Interviewer: We have a nanobody designed against a bacterial DUF1820 domain-containing protein.

The target sequence: MTGKTLYRVTFLSHGKVYALYARQVESGRLWGFVEVSDLVFDIHDGLVVDPTEERLRDEFAGTRTLHLPMQSVLRVEEVEKKGPSAIRDATTGEAVVTPFPVPARPR

The starting nanobody: EVQLLESGGGEVQPGGSLRLSCAASGFTDSSGQMSWYRQAPGKQREWVSVIIGNFLIYYAESVKGRFTISRDNAKNTLYLQMSSLRAEDTAVYYCAKVRLDGGIVTEYWGQGTLVTVKP

Folding the sequences together gives this model.
């Protein structure tokens, strides 16, 4: 069974550490960037929706390719199966969980 | 206890080659970002190369084509193969590794290994 490689990409953005899953990770066309595409989010019908997965899916809903400066990419792992996506405060390490949706665009 | 230990520095003639090693111990993350930096006497520390995961590799323009970064995840060791060495490559070379622990990001540095390219 030939499956696409699955990557767990950990990166720093605006004081938060993101962990996302993607099918493609490569050196970018722009020197010094990592291109991450084909993002994977774990959304299931009839199950309790993971607020983190839902927030991250919504934050990246219009994103075909995520272009990350190489300095912001902390880790890239090839993984056998998807685990939980995550967003954590980079200073405290605490999960960024809000009871209400927060716009992704900062003021 | 977390440590980075560089080795493989020494004196070499112009055009020569050296291979630097950086042994990482106490890290549970074998796929995180690792980098080489260098600092020549009287100059600011400058970035040389980075490897992220096993395949995302970038070089400073001044070393591109002459230096090759690689890693051995089983040994948790970072390498820098240096070829076509020039006097301007004389510097103390430092290994750096980013550690991610529970969402907290920490950068660790080795003590450095001296590379001298004799004129």
């Amino acid at each position: 069974m030939t499956g696409k490689t699955l990557y767990r990409v950990t990166f720093l953005s605006h004081g938060k550490v993101y962990a996302l899953y993607a099918r493609q990770v490569e050196s970018g066309r722009l020197w010094g960037f990592v291109e991450v595409s084909d993002l994977v989010f774990d959304i299931h019908d009839g199950l309790v929706v993971d607020p983190t997965e839902e927030r991250l899916r919504d934050e990246f809903a219009g994103t075909r390719t995520l272009h990350l400066p190489m300095q912001s990419v902390l880790r890239v792992e090839e993984v056998e199966k998807k685990g939980p996506s995550a967003i954590r405060d980079a200073t405290t390490g605490e999960a960024v969980v809000t009871p209400f949706p927060v716009p992704a665009r900062p003021r | 206890e977390v440590q980075l230990l560089e080795s493989g520095g020494g004196e070499v003639q112009p055009g020569g080659s050296l291979r630097l090693s950086c042994a990482a111990s106490g890290f549970t993350d074998s796929s995180g970002q690792m980098s080489w930096y260098r600092q020549a006497p009287g100059k600011q520390r400058e970035w040389v190369s980075v490897i992220i995961g096993n395949f995302l590799i970038y070089y400073a323009e001044s070393v591109k084509g002459r230096f090759t970064i690689s890693r051995d995840n089983a040994k948790n060791t970072l390498y820098l193969q240096m070829s076509s060495l020039r006097a301007e490559d004389t510097a103390v070379y430092y290994c750096a590794k980013v550690r991610l622990d529970g969402g907290i990001v920490t950068e660790y540095w080795g003590q450095g290994t001296l590379v001298t390219v004799k004129p």

How does it sit?

Designer: Every structure and binding effect here is a model prediction, not an experimental finding. Numbering runs sequentially along each chain, without an antibody scheme.

The nanobody's CDR2 lays Ile52, Phe55, Leu56 and Tyr58 across a largely hydrophobic target patch that includes Val25, Val34, Met70 and Val76. Framework Trp47 meets target Trp31 and Met70. CDR1 makes polar contacts along target Val73 to Arg75, while CDR3 reaches target Thr10, Val17, Leu74 and Thr92. This is our first baseline.

Interviewer: Round one is Asp29Leu/Ile52Pro/Gly103Ala. Asp29 forms a salt bridge with target Arg75, Ile52 rests against target Met70, Val73, Arg75 and Val76, and Gly103 only grazes the surface. Is binding increased, decreased or unchanged?

Designer: Sharply decreased, by prediction. No reliable pose emerges. Proline may distort CDR2, but the three mutations cannot be separated.

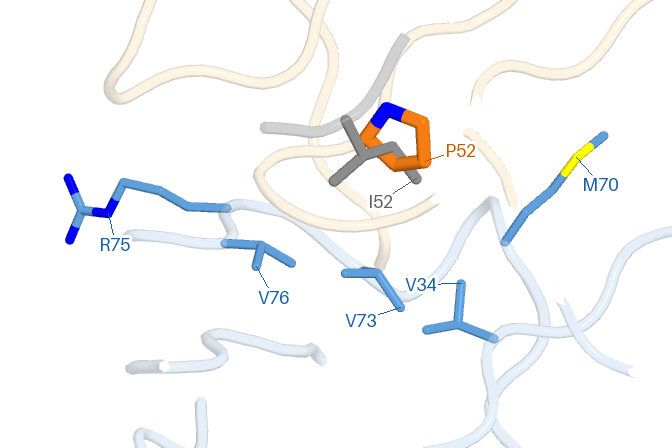
Ile52Pro overlaid on the baseline pose near target Met70, Val73 and Val76, with the old side chain gray, the new one orange and target residues blue. Throughout, dashed lines are the polar contacts of just the one model drawn; a bond that most other predictions lack is treated as absent in the text.

Interviewer: Phe55 contacts target Tyr7, Val25 and Val76. True or false: Phe55Met would outperform the baseline.

Designer: False, it is predicted to underperform badly, with no dependable placement. Methionine is also hydrophobic, so this patch probably needs the ring's flat, rigid shape.

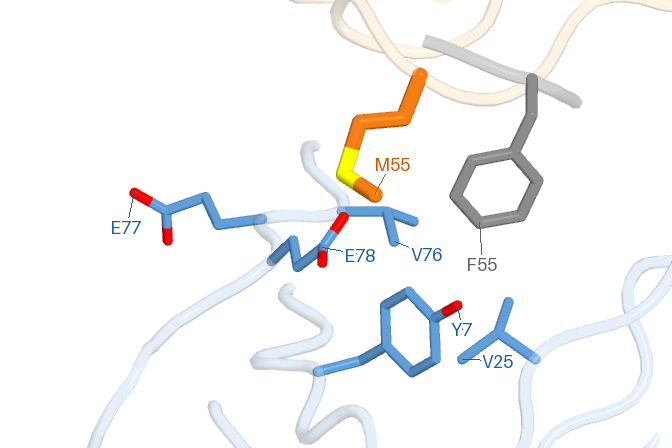
Phe55Met beside target Tyr7, Val25 and Val76.

Interviewer: Tyr58 lies against target Gly32, Val34 and Met70 and hydrogen-bonds to the target's Phe33 backbone. Is Tyr58Phe harmful or helpful?

Designer: Helpful, the prediction suggests, and it joins the baseline. The ring keeps its neighbors and trades the hydrogen bond for packing against Phe33. Perhaps that bond does not repay the cost of stripping water from the hydroxyl.

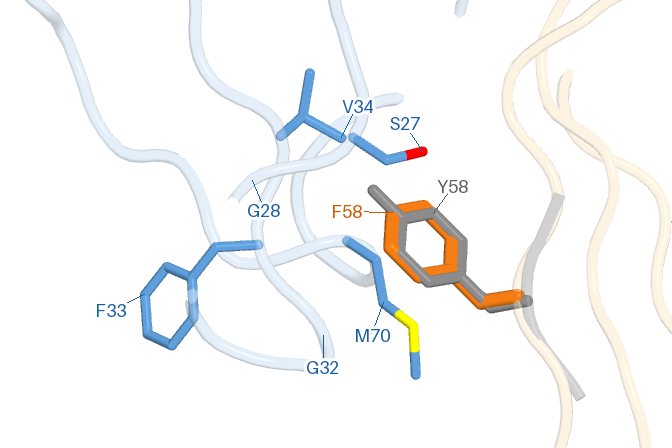
Tyr58Phe among target Gly32, Phe33, Val34 and Met70.

Interviewer: Leu100 now touches target Thr10, Val17 and Arg75. How would you classify the effect of Leu100Val?

Designer: Predicted binding increases, so it carries forward. Valine keeps target Thr10 and exchanges the other contacts for Leu74, which may be a better hydrophobic partner.

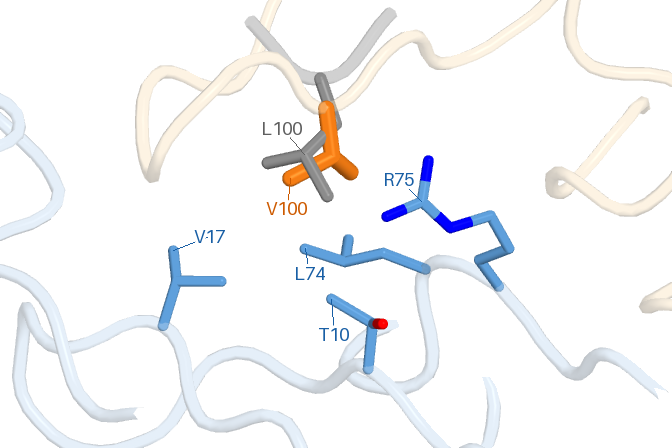
Leu100Val with target Thr10, Val17, Leu74 and Arg75.

Interviewer: Next is Ser31Asp/Ile52Tyr/Gly102Val. Ser31 shares a backbone hydrogen bond with target Val76 and touches Glu77. Ile52 meets target Val73, Arg75 and Val76, and Gly102 brushes target Arg88 and Gly93. True or false: this beats the baseline.

Designer: False, it is predicted to fall far short. Tyr52 hydrogen-bonds to the target's Met70 backbone and Val102 leans on target Arg88, but Asp31 sits near the likewise negative target Glu77. Binder Phe55 and Leu56 also lose target Val25. Repulsion and crowding could both contribute.

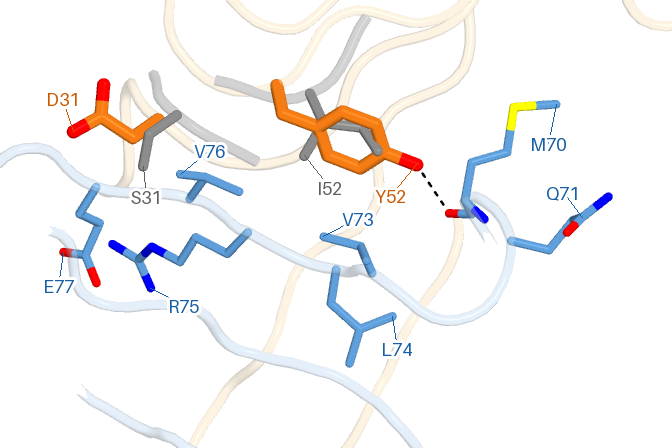
Ile52Tyr and Ser31Asp near target Met70, Val73, Val76 and Glu77.

Interviewer: Ser31Met/Ile52Arg/Phe55Arg replaces three residues that all contact target Val76. Harmful or helpful?

Designer: Very harmful, according to the prediction, and no trustworthy pose remains. Putting two positive charges on a hydrophobic patch is a plausible cause, though no mutation is isolated.

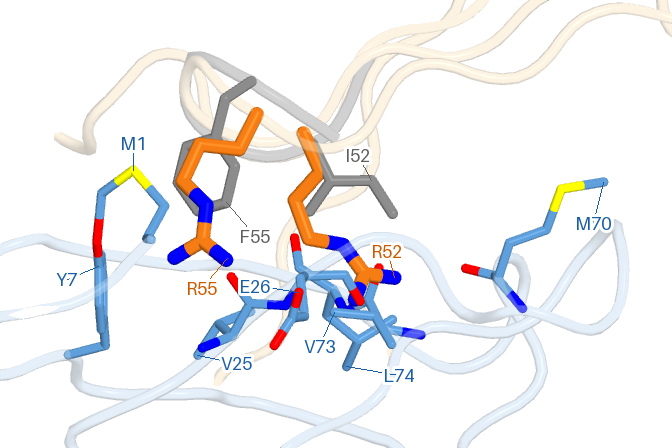
Ile52Arg and Phe55Arg overlaid on the baseline pose near target Tyr7, Val25, Met70 and Val73.

Interviewer: Consider Gly53Arg/Phe58Trp/Val100Tyr. Gly53 skims target Val76, Phe58 covers the target patch around Val34 and Met70, and Val100 meets target Thr10 and Leu74. Does binding rise, fall or hold?

Designer: Predicted binding falls steeply, and the placement is uncertain. All three residues grow, so crowding is possible, but I cannot say where.

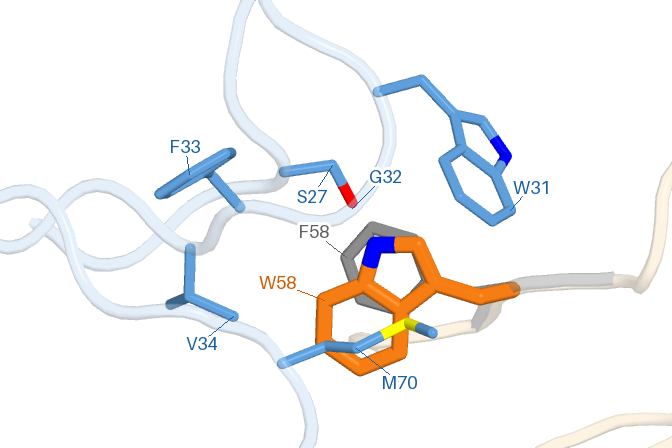
Phe58Trp overlaid on the baseline pose near target Gly32, Phe33, Val34 and Met70.

Interviewer: Now Gln33Arg/Ile57Thr/Ile104Asp. Gln33 hydrogen-bonds to the target backbone at Val73 and Leu74, Ile57 just reaches target Ser27, and Ile104 rests on target Thr92 and Gly93. True or false: this would outperform the baseline.

Designer: True, it is predicted to, and all three carry forward. The pose shifts. Arg33 keeps those bonds and adds others to the target backbone at Met70 and Gln71. Asp104 and the Gly103 backbone hydrogen-bond to target Thr91, while Thr57 has no steady contact. Some packing on target Arg75 and Val25 is lost. Arginine's long reach and multiple donors suit backbone carbonyls, which may help, but the credit belongs to the set.

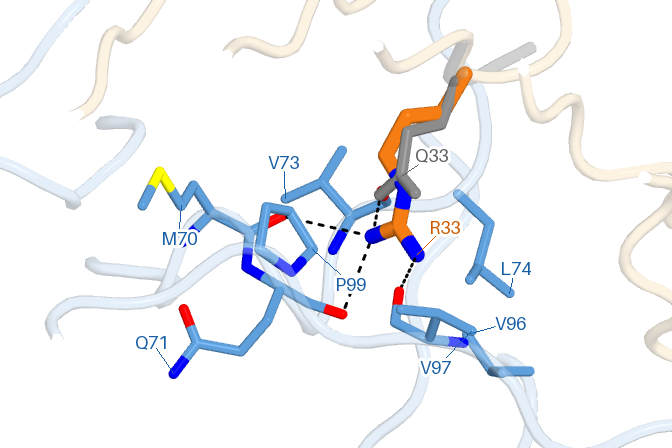
Gln33Arg near target Met70, Gln71, Val73 and Leu74, with the old binder overlaid on the new pose.

Interviewer: Take Phe58Ile/Gly103Asp/Thr106Tyr. Phe58 contacts target Gly32, Val34 and Met70, Gly103 has that backbone bond, and Thr106 has no consistent partner. Harmful or helpful?

Designer: Strongly harmful, as modelled. Asp103 gains a salt bridge with target Arg88 and Tyr106 reaches target Gly93 and Glu94, yet Ile58 retains only Met70, and Arg33 stops packing against target Leu74. The new contacts may be unable to make up for lost central packing.

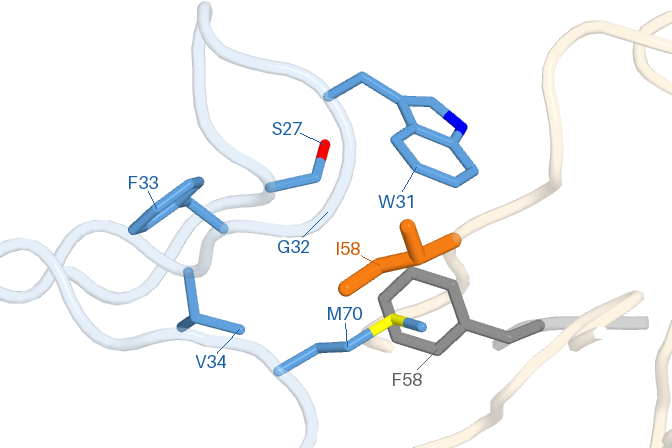
Phe58Ile with target Gly32, Val34 and Met70.

Interviewer: Val100 touches target Thr10 and Leu74, and its backbone hydrogen-bonds to target Arg75. Classify binding after Val100Gln.

Designer: Essentially unchanged in the prediction, so valine stays. Glutamine keeps those contacts, reaches target Val17 and adds a hydrogen bond to Arg75, while binder Asp104 loses its bond to target Thr91. These changes may cancel.

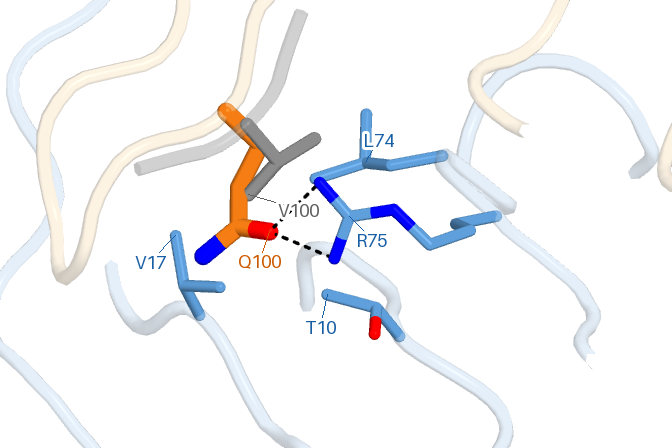
Val100Gln with target Thr10, Val17, Leu74 and Arg75.

Interviewer: Glu107 lies against target Val97. True or false: Glu107Leu would do better than the baseline.

Designer: False, the two are predicted to tie, and glutamate stays. Leucine touches target Thr98 instead, suggesting that the charge matters little here.

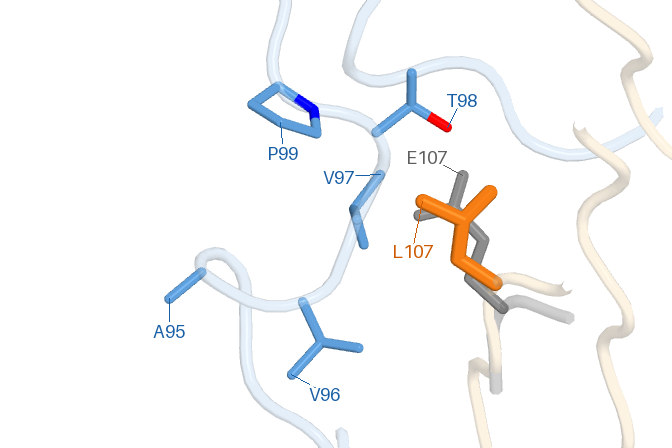
Glu107Leu near target Val97 and Thr98.

Interviewer: Asp29 pairs with target Arg75 but also sits near target Glu77. Does Asp29Thr hurt or help?

Designer: Neither, going by the prediction, so the baseline holds. Threonine only grazes Arg75. Losing the salt bridge may be offset by relief from Glu77's repulsion.

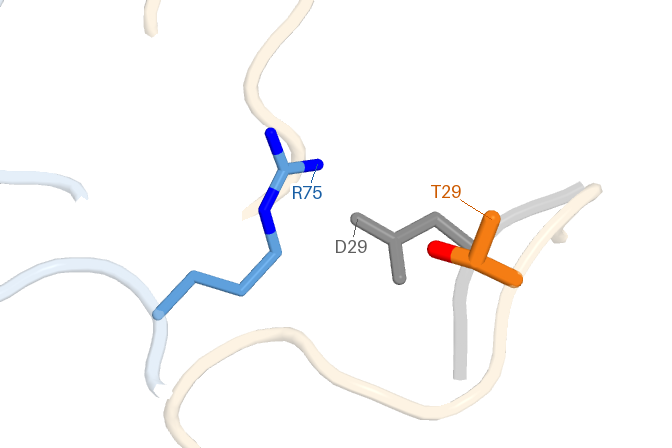
Asp29Thr beside target Arg75.

Interviewer: Ser31 now rests against target Arg75. Is binding increased, decreased or unchanged by Ser31Gly?

Designer: Computed binding is about unchanged, and serine stays. Glycine makes a backbone hydrogen bond with target Val76, so the side chain seems dispensable.

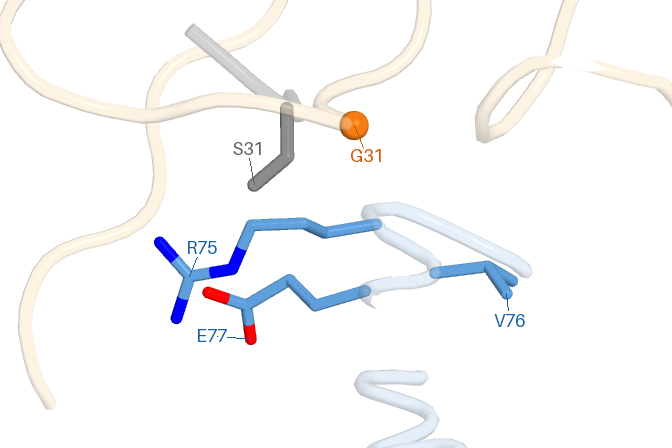
Ser31Gly near target Arg75, Val76 and Glu77.

Interviewer: Gly32 lightly brushes target Leu74 and Arg75. True or false: Gly32Ser would beat the baseline.

Designer: False, a tie is predicted, and glycine stays. Serine touches the same pair just as lightly, probably too little to matter. Extra packing elsewhere brings no clear benefit.

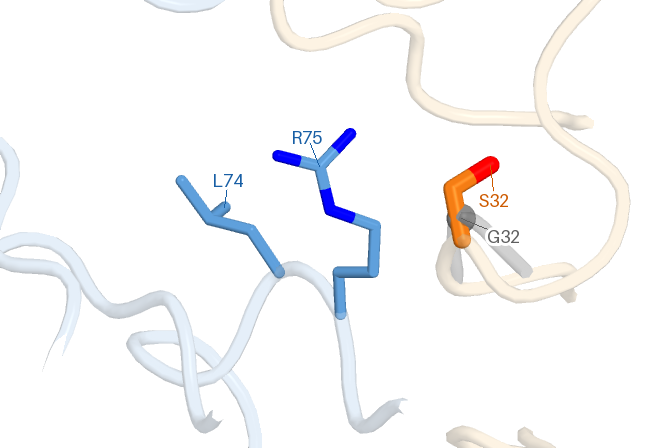
Gly32Ser beside target Leu74 and Arg75.

Interviewer: Asp29Tyr replaces the aspartate near target Arg75 and Glu77 with an aromatic residue. Harmful or helpful?

Designer: Neither, as computed, so aspartate stays. Tyrosine hardly engages Arg75, though the framework gains contacts with target Thr98 and Pro101. As with threonine, the salt bridge appears optional in this baseline.

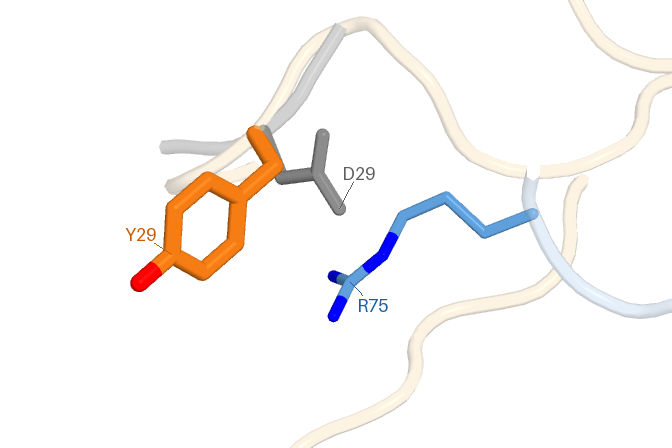
Asp29Tyr beside target Arg75.

Interviewer: This round is Ser31Tyr/Arg33Tyr/Val100Leu. Ser31 touches target Arg75, Arg33 bonds to the target backbone at Met70, Gln71, Val73 and Leu74, and Val100 meets target Thr10, Leu74 and Arg75. How do you classify it?

Designer: Predicted binding is greatly decreased, with no reliable pose. Tyrosine is unlikely to reproduce arginine's hydrogen bonds, but bulk at position 31 and the return to Leu100 may also contribute.

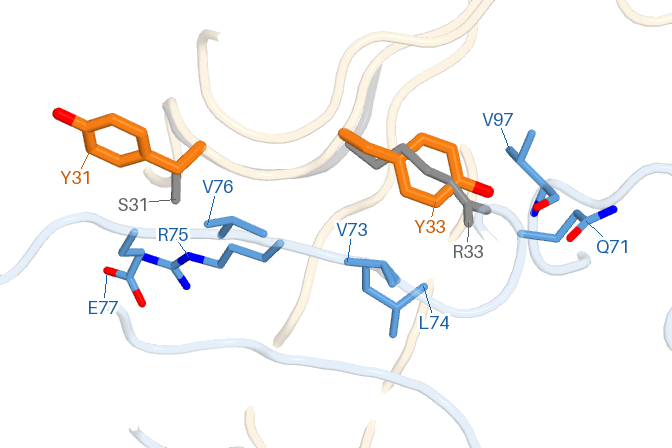
Arg33Tyr and Ser31Tyr near target Gln71, Val73, Leu74 and Arg75.

Interviewer: Which design ranks best overall?

Designer: The one carrying Gln33Arg/Ile57Thr/Tyr58Phe/Leu100Val/Ile104Asp. It is predicted to bind far better than the start, with a confidently modelled interface.

Its sequence: EVQLLESGGGEVQPGGSLRLSCAASGFTDSSGRMSWYRQAPGKQREWVSVIIGNFLTFYAESVKGRFTISRDNAKNTLYLQMSSLRAEDTAVYYCAKVRVDGGDVTEYWGQGTLVTVKP

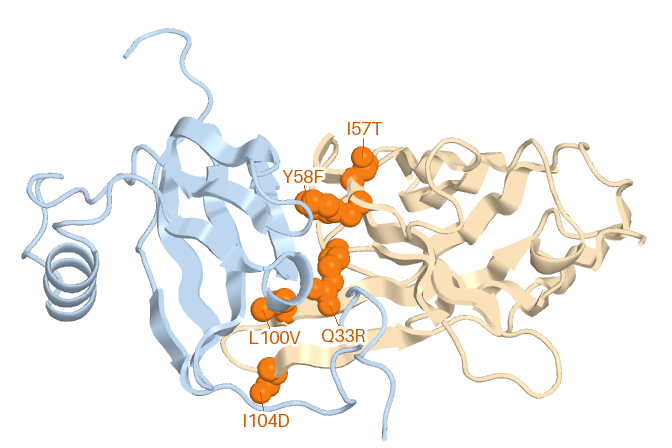
The whole final complex, with the target pale blue, the binder pale orange and side chains that differ from the start as orange spheres.

Interviewer: What does this target want from a binder?

Designer: The predictions favor a hydrophobic center with hydrogen bonds alongside it. Binder Trp47, Ile52, Phe55, Leu56 and Phe58 cover the target surface around Val25, Val34, Met70 and Val76. The clearest preferences are phenylalanine over methionine at 55 and over tyrosine at 58. At 100, valine beats leucine and glutamine ties valine, with both favored residues reaching target Leu74.

The predictions also favor Arg33 bonding to the target backbone and Asp104 bonding to target Thr91, though these are supported only as a group with Thr57. Binder positions 29, 31, 32 and 107 tolerate the single mutations tried.

They argue against losing the Phe55 ring. Less certainly, because the evidence comes from combined mutations, they disfavor proline, charge or extra bulk in the CDR2 center, an aliphatic residue at 58, an acid at 31 near target Glu77, and tyrosine in place of Arg33. Added contacts alone do not ensure better predicted binding.